# Shaping a nanobody against a PemK-like protein

The target is a PemK-like protein from Actinomycetes, possibly a single domain of it.

Target sequence: MSGHGRPTAEFARTIAYAPDLDGAADPGEIVWTWVPFEEDPQQGKDRPVLVVGRDGDHLLGLMLSSKDYHRGDSDWQSIGTGSWDADRRESFVRLDRVLTVEENGIRREGAVCESNRFDAVADVLRERFGWT

Starting nanobody: QVQLQESGGGLVQPGGSLRLSCAASGRVSPSLAMSWFRQAPGKEREFVAVAYDDDGDTFYADSVQGRFTVSRDDAKNTVYLQMNSLKPEDTAVYYCAISKPYSSPRDYLYWGQGTQVTVSS

Here is the predicted structure of the unmutated complex.
């Protein structure tokens, strides 16, 4: 079961692009996980998440959204388009919160963030949130 | 800095209805959640309802489920609480709040001043 987002700086660590679709989910892969609502944990949404690292047995990820109002919001960073969105909409990752994701509960469809888009996200994590 | 101001409170008979509004003084991102809380005298502030974002996800405390409806108008930076079938136990000061959703701990960025609702015959 995935946890709610926690401040991104609390998870600061080394980040490097390393998507390997054969094994465990790795940084750069987009996976789907159930994210419960805080007000009613029996309800939630299946949400796309960009993997950026690991903490023990859990993946660390940034939640995706395709809402256009994220453009220009400093808490959100564009990662372009990809196979994770059937409508090919521009997607954004939420920078200020990291989800801890139970790997046993993820759904993988082989979607990968483009390396230069991932590297831009990693640069923001380094510059603003103390990652390396 | 955003300021929140509630309005629409008042005195109403049991079974009656009121509609509360909460207007923000500046632009509020549609990605933020807008919530209602209430506090009765001598009690702790309690959650009433939340509207997450423009996807339309809403949640309610069990005590108001089916009677209250939260909605938002992001163009006006305003959240509403439609309160129907009011009961004396709904008497409280009602506050709106804005927060970052999907967060632990929940980060409540702004709180309103409150508006009194009194349900009495």
């Amino acid at each position: 079961m995935s946890g709610h987002g926690r401040p991104t700086a609390e998870f600061a660590r080394t980040i490097a692009y390393a998507p390997d679709l054969d094994g465990a989910a790795d940084p750069g892969e987009i996976v789907w996980t159930w994210v419960p609502f805080e007000e009613d944990p029996q309800q939630g949404k299946d949400r796309p998440v960009l993997v950026v690292g690991r903490d023990g047995d859990h993946l660390l990820g940034l939640m995706l959204s395709s809402k256009d109002y994220h453009r220009g919001d400093s808490d959100w960073q564009s990662i372009g388009t990809g196979s994770w969105d059937a409508d090919r909409r521009e997607s954004f990752v939420r920078l200020d919160r990291v989800l801890t994701v139970e790997e046993n509960g993820i759904r993988r469809e082989g979607a990968v963030c483009e390396s230069n888009r991932f590297d831009a996200v990693a640069d923001v994590l380094r510059e603003r949130f103390g990652w390396t | 800095q955003v300021q929140l101001q509630e309005s629409g409170g008042g005195l109403v008979q049991p079974g009656g209805s009121l509609r509360l509004s909460c207007a923000a003084s500046g632009r509020v991102s549609p990605s933020l959640a807008m919530s209602w809380f209430r506090q009765a005298p001598g009690k702790e502030r309690e959650f009433v309802a939340v509207a997450y974002d423009d996807d339309g996800d809403t949640f309610y405390a069990d005590s108001v489920q089916g009677r209250f409806t939260v909605s938002r108008d992001d163009a006006k930076n305003t959240v509403y609480l439609q309160m129907n079938s009011l009961k004396p136990e709904d008497t409280a000061v009602y506050y709106c709040a804005i927060s970052k959703p999907y967060s632990s701990p929940r980060d409540y960025l702004y709180w309103g001043q409150g508006t009194q609702v009194t349900v009495s015959s």

The target's site includes loop residues His4, Phe37 to Asp40, Gln43, Lys67, Asp73 and Asp75, helical Tyr69 and His70, and strand residues Gly5, Lys45, Met63, Trp76, Arg94 and Arg97. Numbering is sequential along each chain, rather than by an antibody scheme.

All structures and binding effects here are computed, not measured. Each candidate is made from, and compared with, the best design so far, the incumbent.

## 1. Position 103

What happens with arginine in place of Ser103, in the nanobody's CDR3?

Prediction: The swap is expected to reduce affinity sharply. Serine hydrogen-bonds to the target's Arg97, whereas the candidate has no reliable binding pose. A long cation probably suits this small, positively charged space poorly. Serine stays.

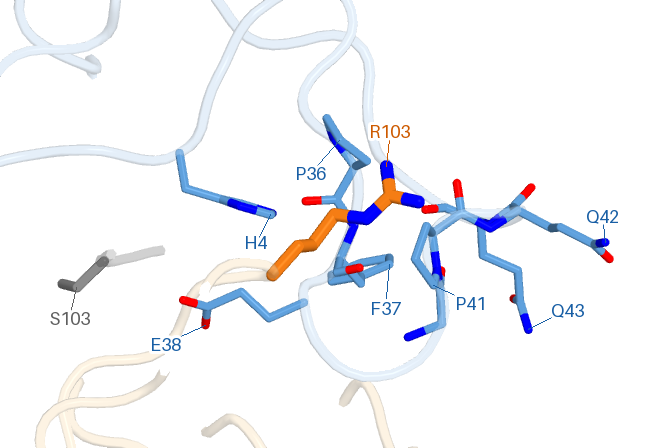
Arginine (orange) in place of Ser103 (gray), overlaid on the earlier pose, with target residues including His4, Phe37 and Glu38 in blue. The close-ups each come from a single predicted structure, whose polar contacts are dashed; only those that persist from model to model count as bonds in the text.

## 2. Position 106

How does glycine in place of Arg106, also in CDR3, fare?

Prediction: Reduced affinity is expected. Arginine lies against the target's Glu38 and forms salt bridges with Glu38 and Glu39. Glycine offers no side chain to these acids, which may explain why the candidate cannot be placed with confidence. The incumbent stands.

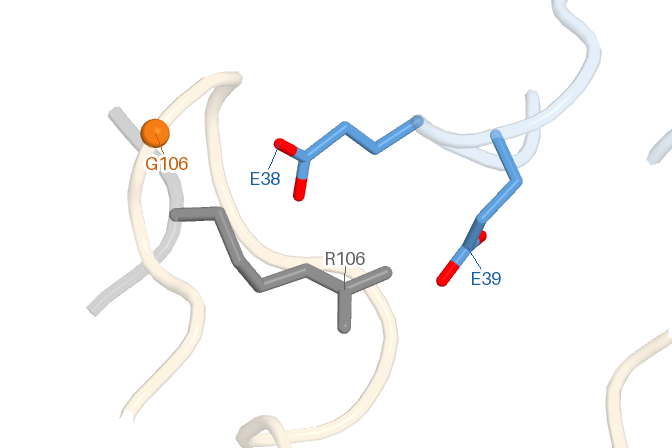
Glycine in place of Arg106, with target Glu38 and Glu39.

## 3. Position 102

What follows from arginine in place of CDR3's Tyr102?

Prediction: This candidate is expected to reduce affinity greatly. Tyrosine rests against the target's Phe37 and Met63, hydrogen-bonds to Arg47 and pairs backbone to backbone with Gly5. With arginine, the pose is uncertain. Plausibly, a flexible cation cannot replace a ring between greasy neighbours, especially near Arg47. Tyrosine is kept.

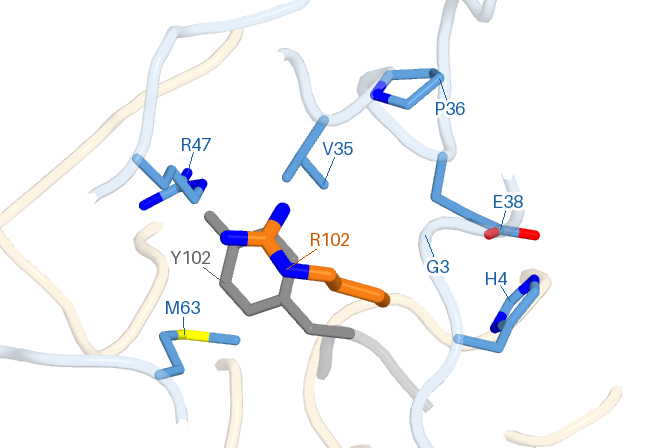
Arginine in place of Tyr102, with target residues including Glu38, Arg47 and Met63.

## 4. Position 59

In CDR2, what does serine in place of Phe59 do?

Prediction: We expect it to reduce affinity by a wide margin. Phenylalanine covers the target's Phe37 and Gln43. Small, polar serine presumably leaves that surface bare, and no dependable complex emerges. The swap is dropped.

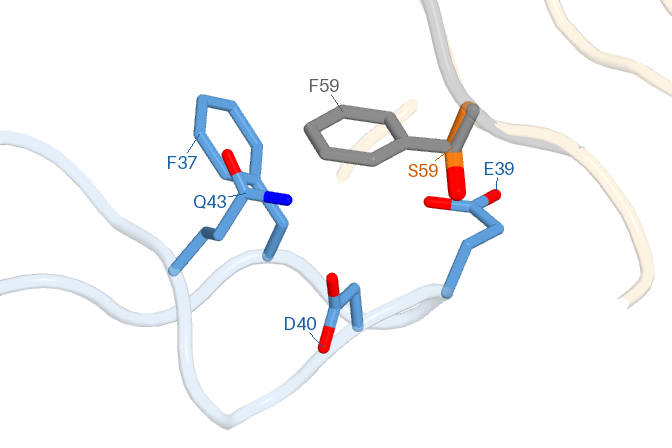
Serine in place of Phe59, overlaid on the earlier pose, with target Phe37, Glu39, Asp40 and Gln43.

## 5. Positions 59 and 106

What if serine in place of Phe59 comes with tyrosine in place of Arg106?

Prediction: The pair is expected to reduce affinity severely. It removes both the ring beside the target's Phe37 and the charge facing Glu38 and Glu39, and the binding arrangement is unresolved. Serine alone already does comparable damage, so we cannot judge tyrosine separately. Neither is retained.

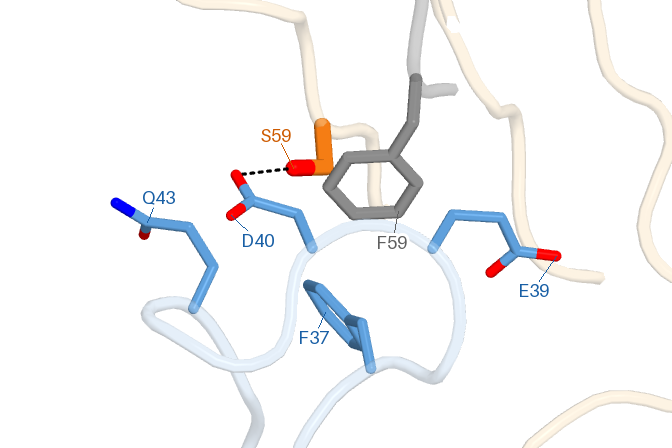
Serine in place of Phe59, with target Phe37, Glu39, Asp40 and Gln43.

## 6. Position 106

And lysine in place of Arg106?

Prediction: The swap is expected to reduce affinity steeply. The positive charge survives, yet no trustworthy pose does. Arginine's reach and broad guanidinium group may be needed to span the target's Glu38 and Glu39, though the contacts do not explain why lysine fares worse than glycine. Arginine remains.

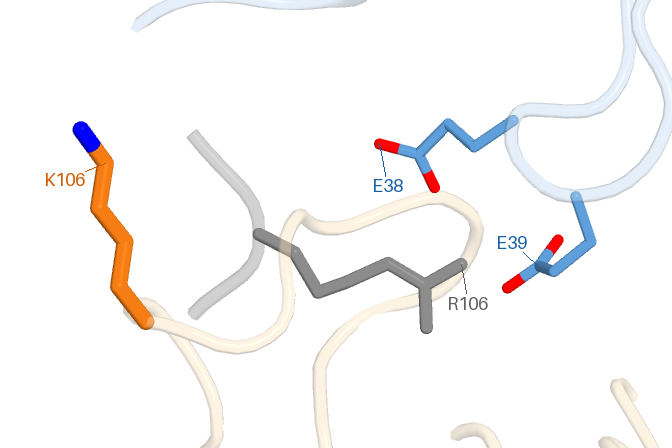
Lysine in place of Arg106, overlaid on the earlier pose, with target Glu38 and Glu39.

## 7. Position 29

Turning to CDR1, what comes of lysine in place of Ser29?

Prediction: Lysine is expected to enhance affinity. Serine only grazes the target's Asp73, while lysine lies along it and forms salt bridges with Asp73 and Asp75. Length and positive charge together seem to recruit a previously underused acidic patch. This candidate becomes the incumbent.

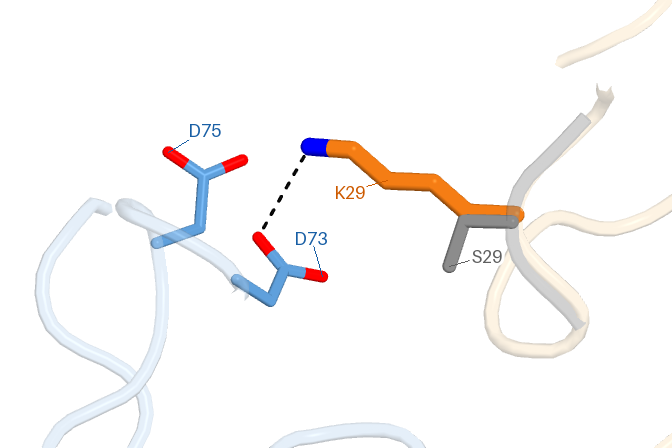
Lysine in place of Ser29, with target Asp73 and Asp75.

## 8. Position 30

Next door, how does serine in place of Pro30 fare?

Prediction: Greatly reduced affinity is expected. Proline sits against the target's Tyr69, and with serine the nanobody's placement becomes doubtful. Proline probably supplies both a nonpolar face for the aromatic ring and stiffness for CDR1. It stays.

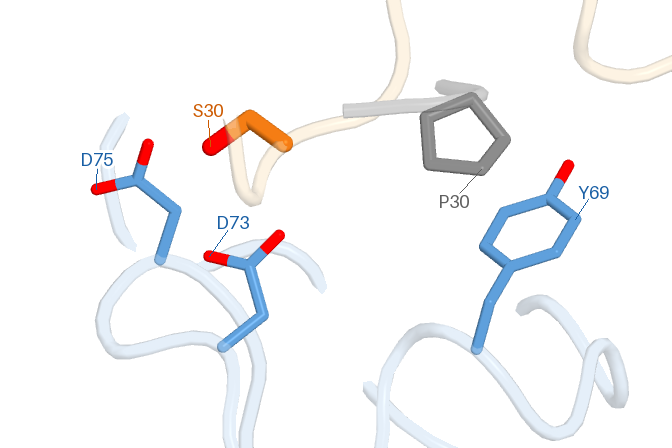
Serine in place of Pro30, overlaid on the earlier pose, with target Tyr69, Asp73 and Asp75.

## 9. Position 57

What does proline in place of Asp57 do in CDR2?

Prediction: We expect this swap to enhance affinity. Aspartate touches the target's Phe37 and forms a salt bridge with Lys45; proline keeps only the Phe37 contact. Elsewhere, the nanobody's Arg106 stops nestling against target Glu38. These losses do not explain the gain, but proline may stiffen the loop or suit an aromatic neighbour better. It joins Lys29 in the new incumbent.

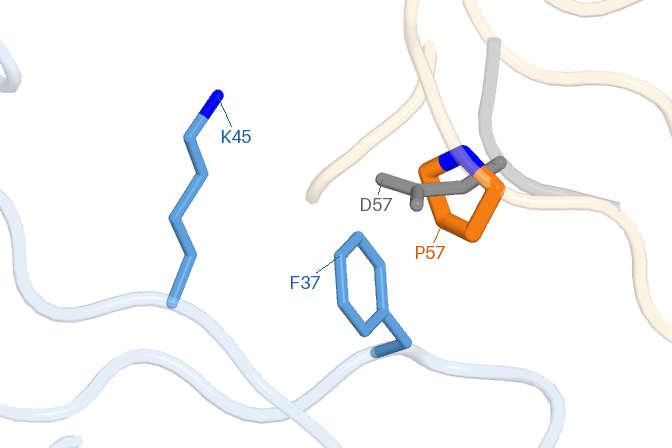
Proline in place of Asp57, with target Phe37 and Lys45.

## 10. Position 50

What about leucine in place of Val50, at the start of CDR2?

Prediction: Leucine is expected to reduce affinity. Both side chains touch the target's Glu39, but the nanobody's framework residue Phe47 now loses its own contact with that glutamate. The extra bulk may disturb a snug fit. Valine is kept.

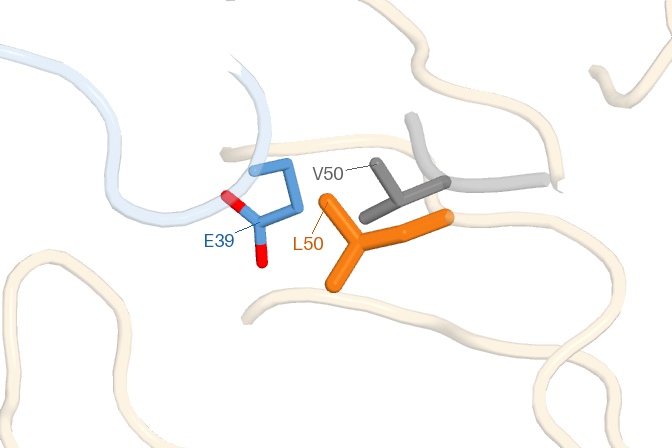
Leucine in place of Val50, with target Glu39.

## 11. Position 31

Back in CDR1, what follows from aspartate in place of Ser31?

Prediction: Affinity is expected to stay about the same. Serine contacts the target's Tyr69. Aspartate reaches His70 as well, but brings its negative charge close to Asp73, so added contact and repulsion may cancel. The incumbent is unchanged.

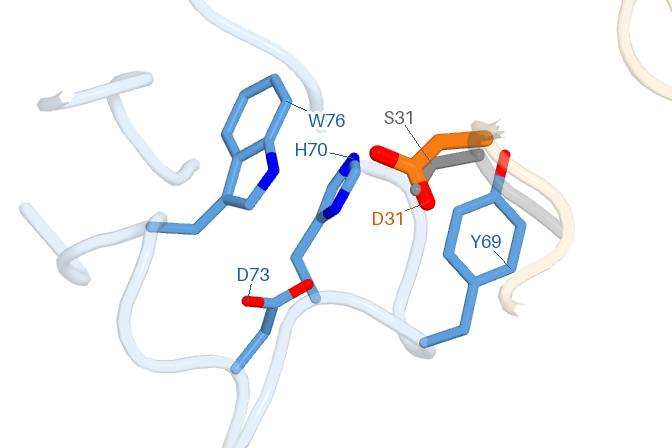
Aspartate in place of Ser31, with target Tyr69, His70, Asp73 and Trp76.

## 12. Positions 31 and 100

How does tyrosine in place of Ser31 fare alongside aspartate in place of CDR3's Lys100?

Prediction: Together they are expected to enhance affinity. Tyrosine extends serine's contact with the target's Tyr69 to His70 and Trp76, an aromatic cluster suited to another ring. Position 100 trades salt bridges with target Asp75 and Asp96 for one with Arg94.

Elsewhere, the nanobody's Arg106 settles against Glu38 again, its Tyr102 leaves Phe37, and its Pro101 backbone and Ser103 lose hydrogen bonds to Arg94. Neither swap is tested alone, so the credit belongs to the pair. Both enter the incumbent.

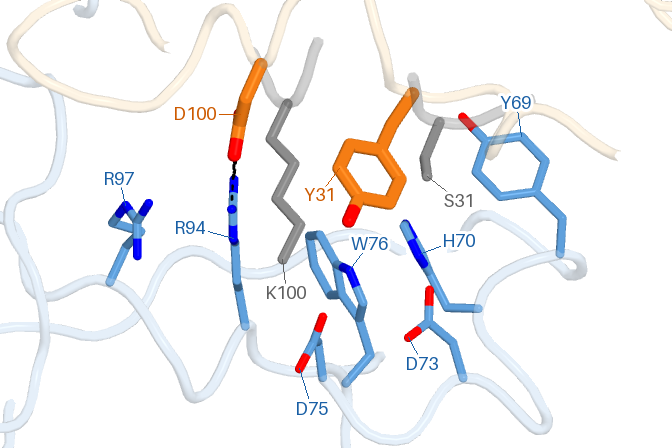
Tyrosine in place of Ser31 and aspartate in place of Lys100, with target residues including Tyr69, His70, Trp76 and Arg94.

## 13. Position 100

What happens with tyrosine in place of Asp100?

Prediction: It is expected to reduce affinity substantially. Tyrosine leans on the target's Arg94 and Arg97 and hydrogen-bonds to Asp96, but gives up the Arg94 salt bridge. The nanobody's Asp54 also loses its link to Lys67, and its Ser103 loses Arg97, while hydrogen bonds shift around target Tyr69 and Asp75. A bulky, neutral ring seems to unsettle a position where either charge finds a partner. Aspartate stays.

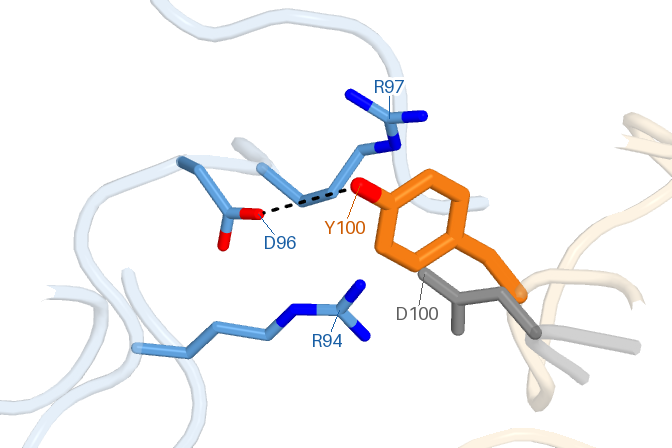
Tyrosine in place of Asp100, with target Arg94, Asp96 and Arg97.

## 14. Positions 59 and 103

What of arginine in place of Phe59, combined with isoleucine in place of Ser103?

Prediction: We expect this candidate to reduce affinity heavily. Phenylalanine by now spans the target's Phe37, Glu39, Asp40 and Gln43; arginine keeps only Asp40, adding a salt bridge there. Isoleucine touches target Arg97 but cannot make serine's hydrogen bond. The nanobody's Asp53 and Asp54 gain contacts, while its Lys29, Tyr31 and Phe47 lose some. Either swap could be responsible, and both are discarded.

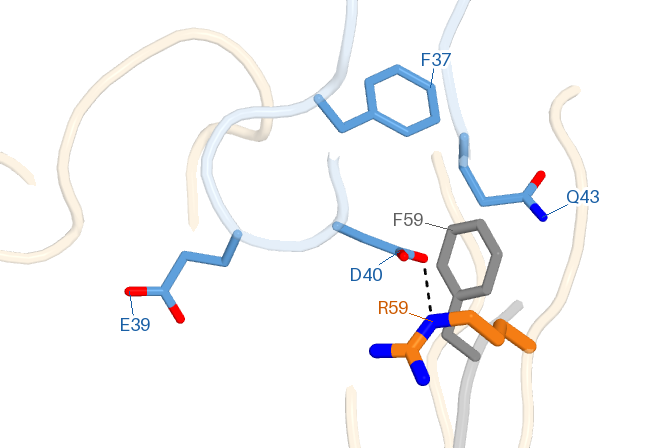
Arginine in place of Phe59, with target Phe37, Glu39, Asp40 and Gln43.

## 15. Position 107

What does asparagine in place of CDR3's Asp107 do?

Prediction: Essentially unchanged affinity is expected. Aspartate forms a salt bridge with the target's Arg97, which neutral asparagine merely brushes. That bridge apparently adds little, perhaps because pairing the charges only just repays stripping away their water. The incumbent keeps aspartate.

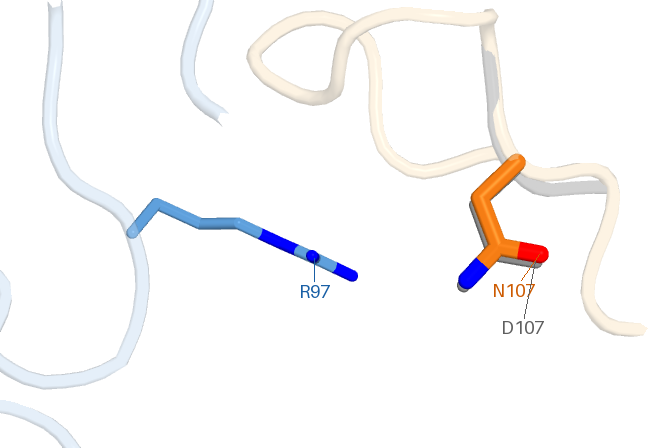
Asparagine in place of Asp107, with target Arg97.

## 16. Position 104

How does arginine in place of Ser104, in CDR3, fare?

Prediction: The swap is expected to reduce affinity. Arginine preserves serine's contact with the target's His4 and its backbone pairing with Gly5, and adds a hydrogen bond to the backbone of Pro36. The contacts leave the loss unexplained, though confining a long, charged side chain may be costly. Serine is retained.

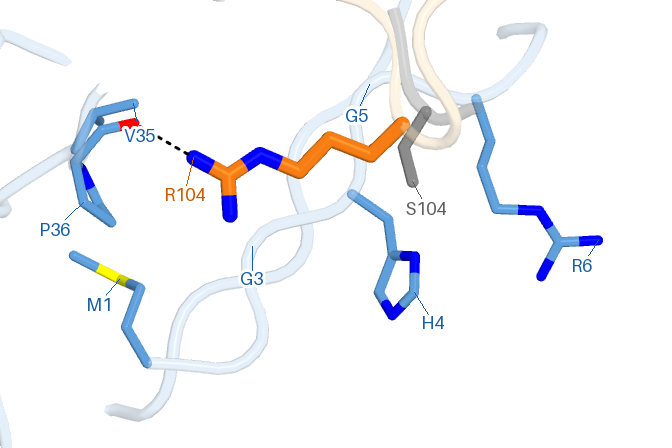
Arginine in place of Ser104, with target residues including His4, Gly5 and Pro36.

## What the target wants

The best design is candidate 12, carrying Lys29, Tyr31, Pro57 and Asp100. Its modelled interface is confident, and it is expected to enhance affinity greatly over the starting nanobody.

Final sequence: QVQLQESGGGLVQPGGSLRLSCAASGRVKPYLAMSWFRQAPGKEREFVAVAYDDDGPTFYADSVQGRFTVSRDDAKNTVYLQMNSLKPEDTAVYYCAISDPYSSPRDYLYWGQGTQVTVSS

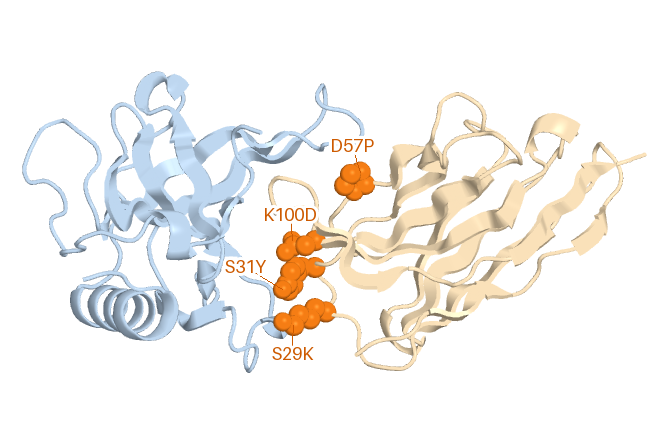
The final complex, with the target pale blue, the nanobody pale orange and side chains that differ from the start as orange spheres.

In CDR1, the predictions favor a long cation at 29 for the target's Asp73 and Asp75, and proline at 30 against Tyr69. Tyrosine at 31, facing the target's aromatic cluster, is favored jointly with aspartate at 100, facing Arg94.

In CDR2, they favor compact valine at 50 beside target Glu39, with proline at 57 and phenylalanine at 59 against Phe37. The nanobody's Phe47 and Tyr52 to Asp55 also contact the target, but are untested.

In CDR3, they favor tyrosine at 102 against target Met63, small serines at 103 and 104 by Arg97 and Gly5, and specifically arginine at 106 for Glu38 and Glu39. The charge at 107 appears optional.

The predictions argue against giving up the rings at 30 and 59, adding bulk at 50, placing tyrosine at 100, or putting arginine at 102, 103 or 104. They favor a side chain that fits its surroundings over one that simply adds a contact.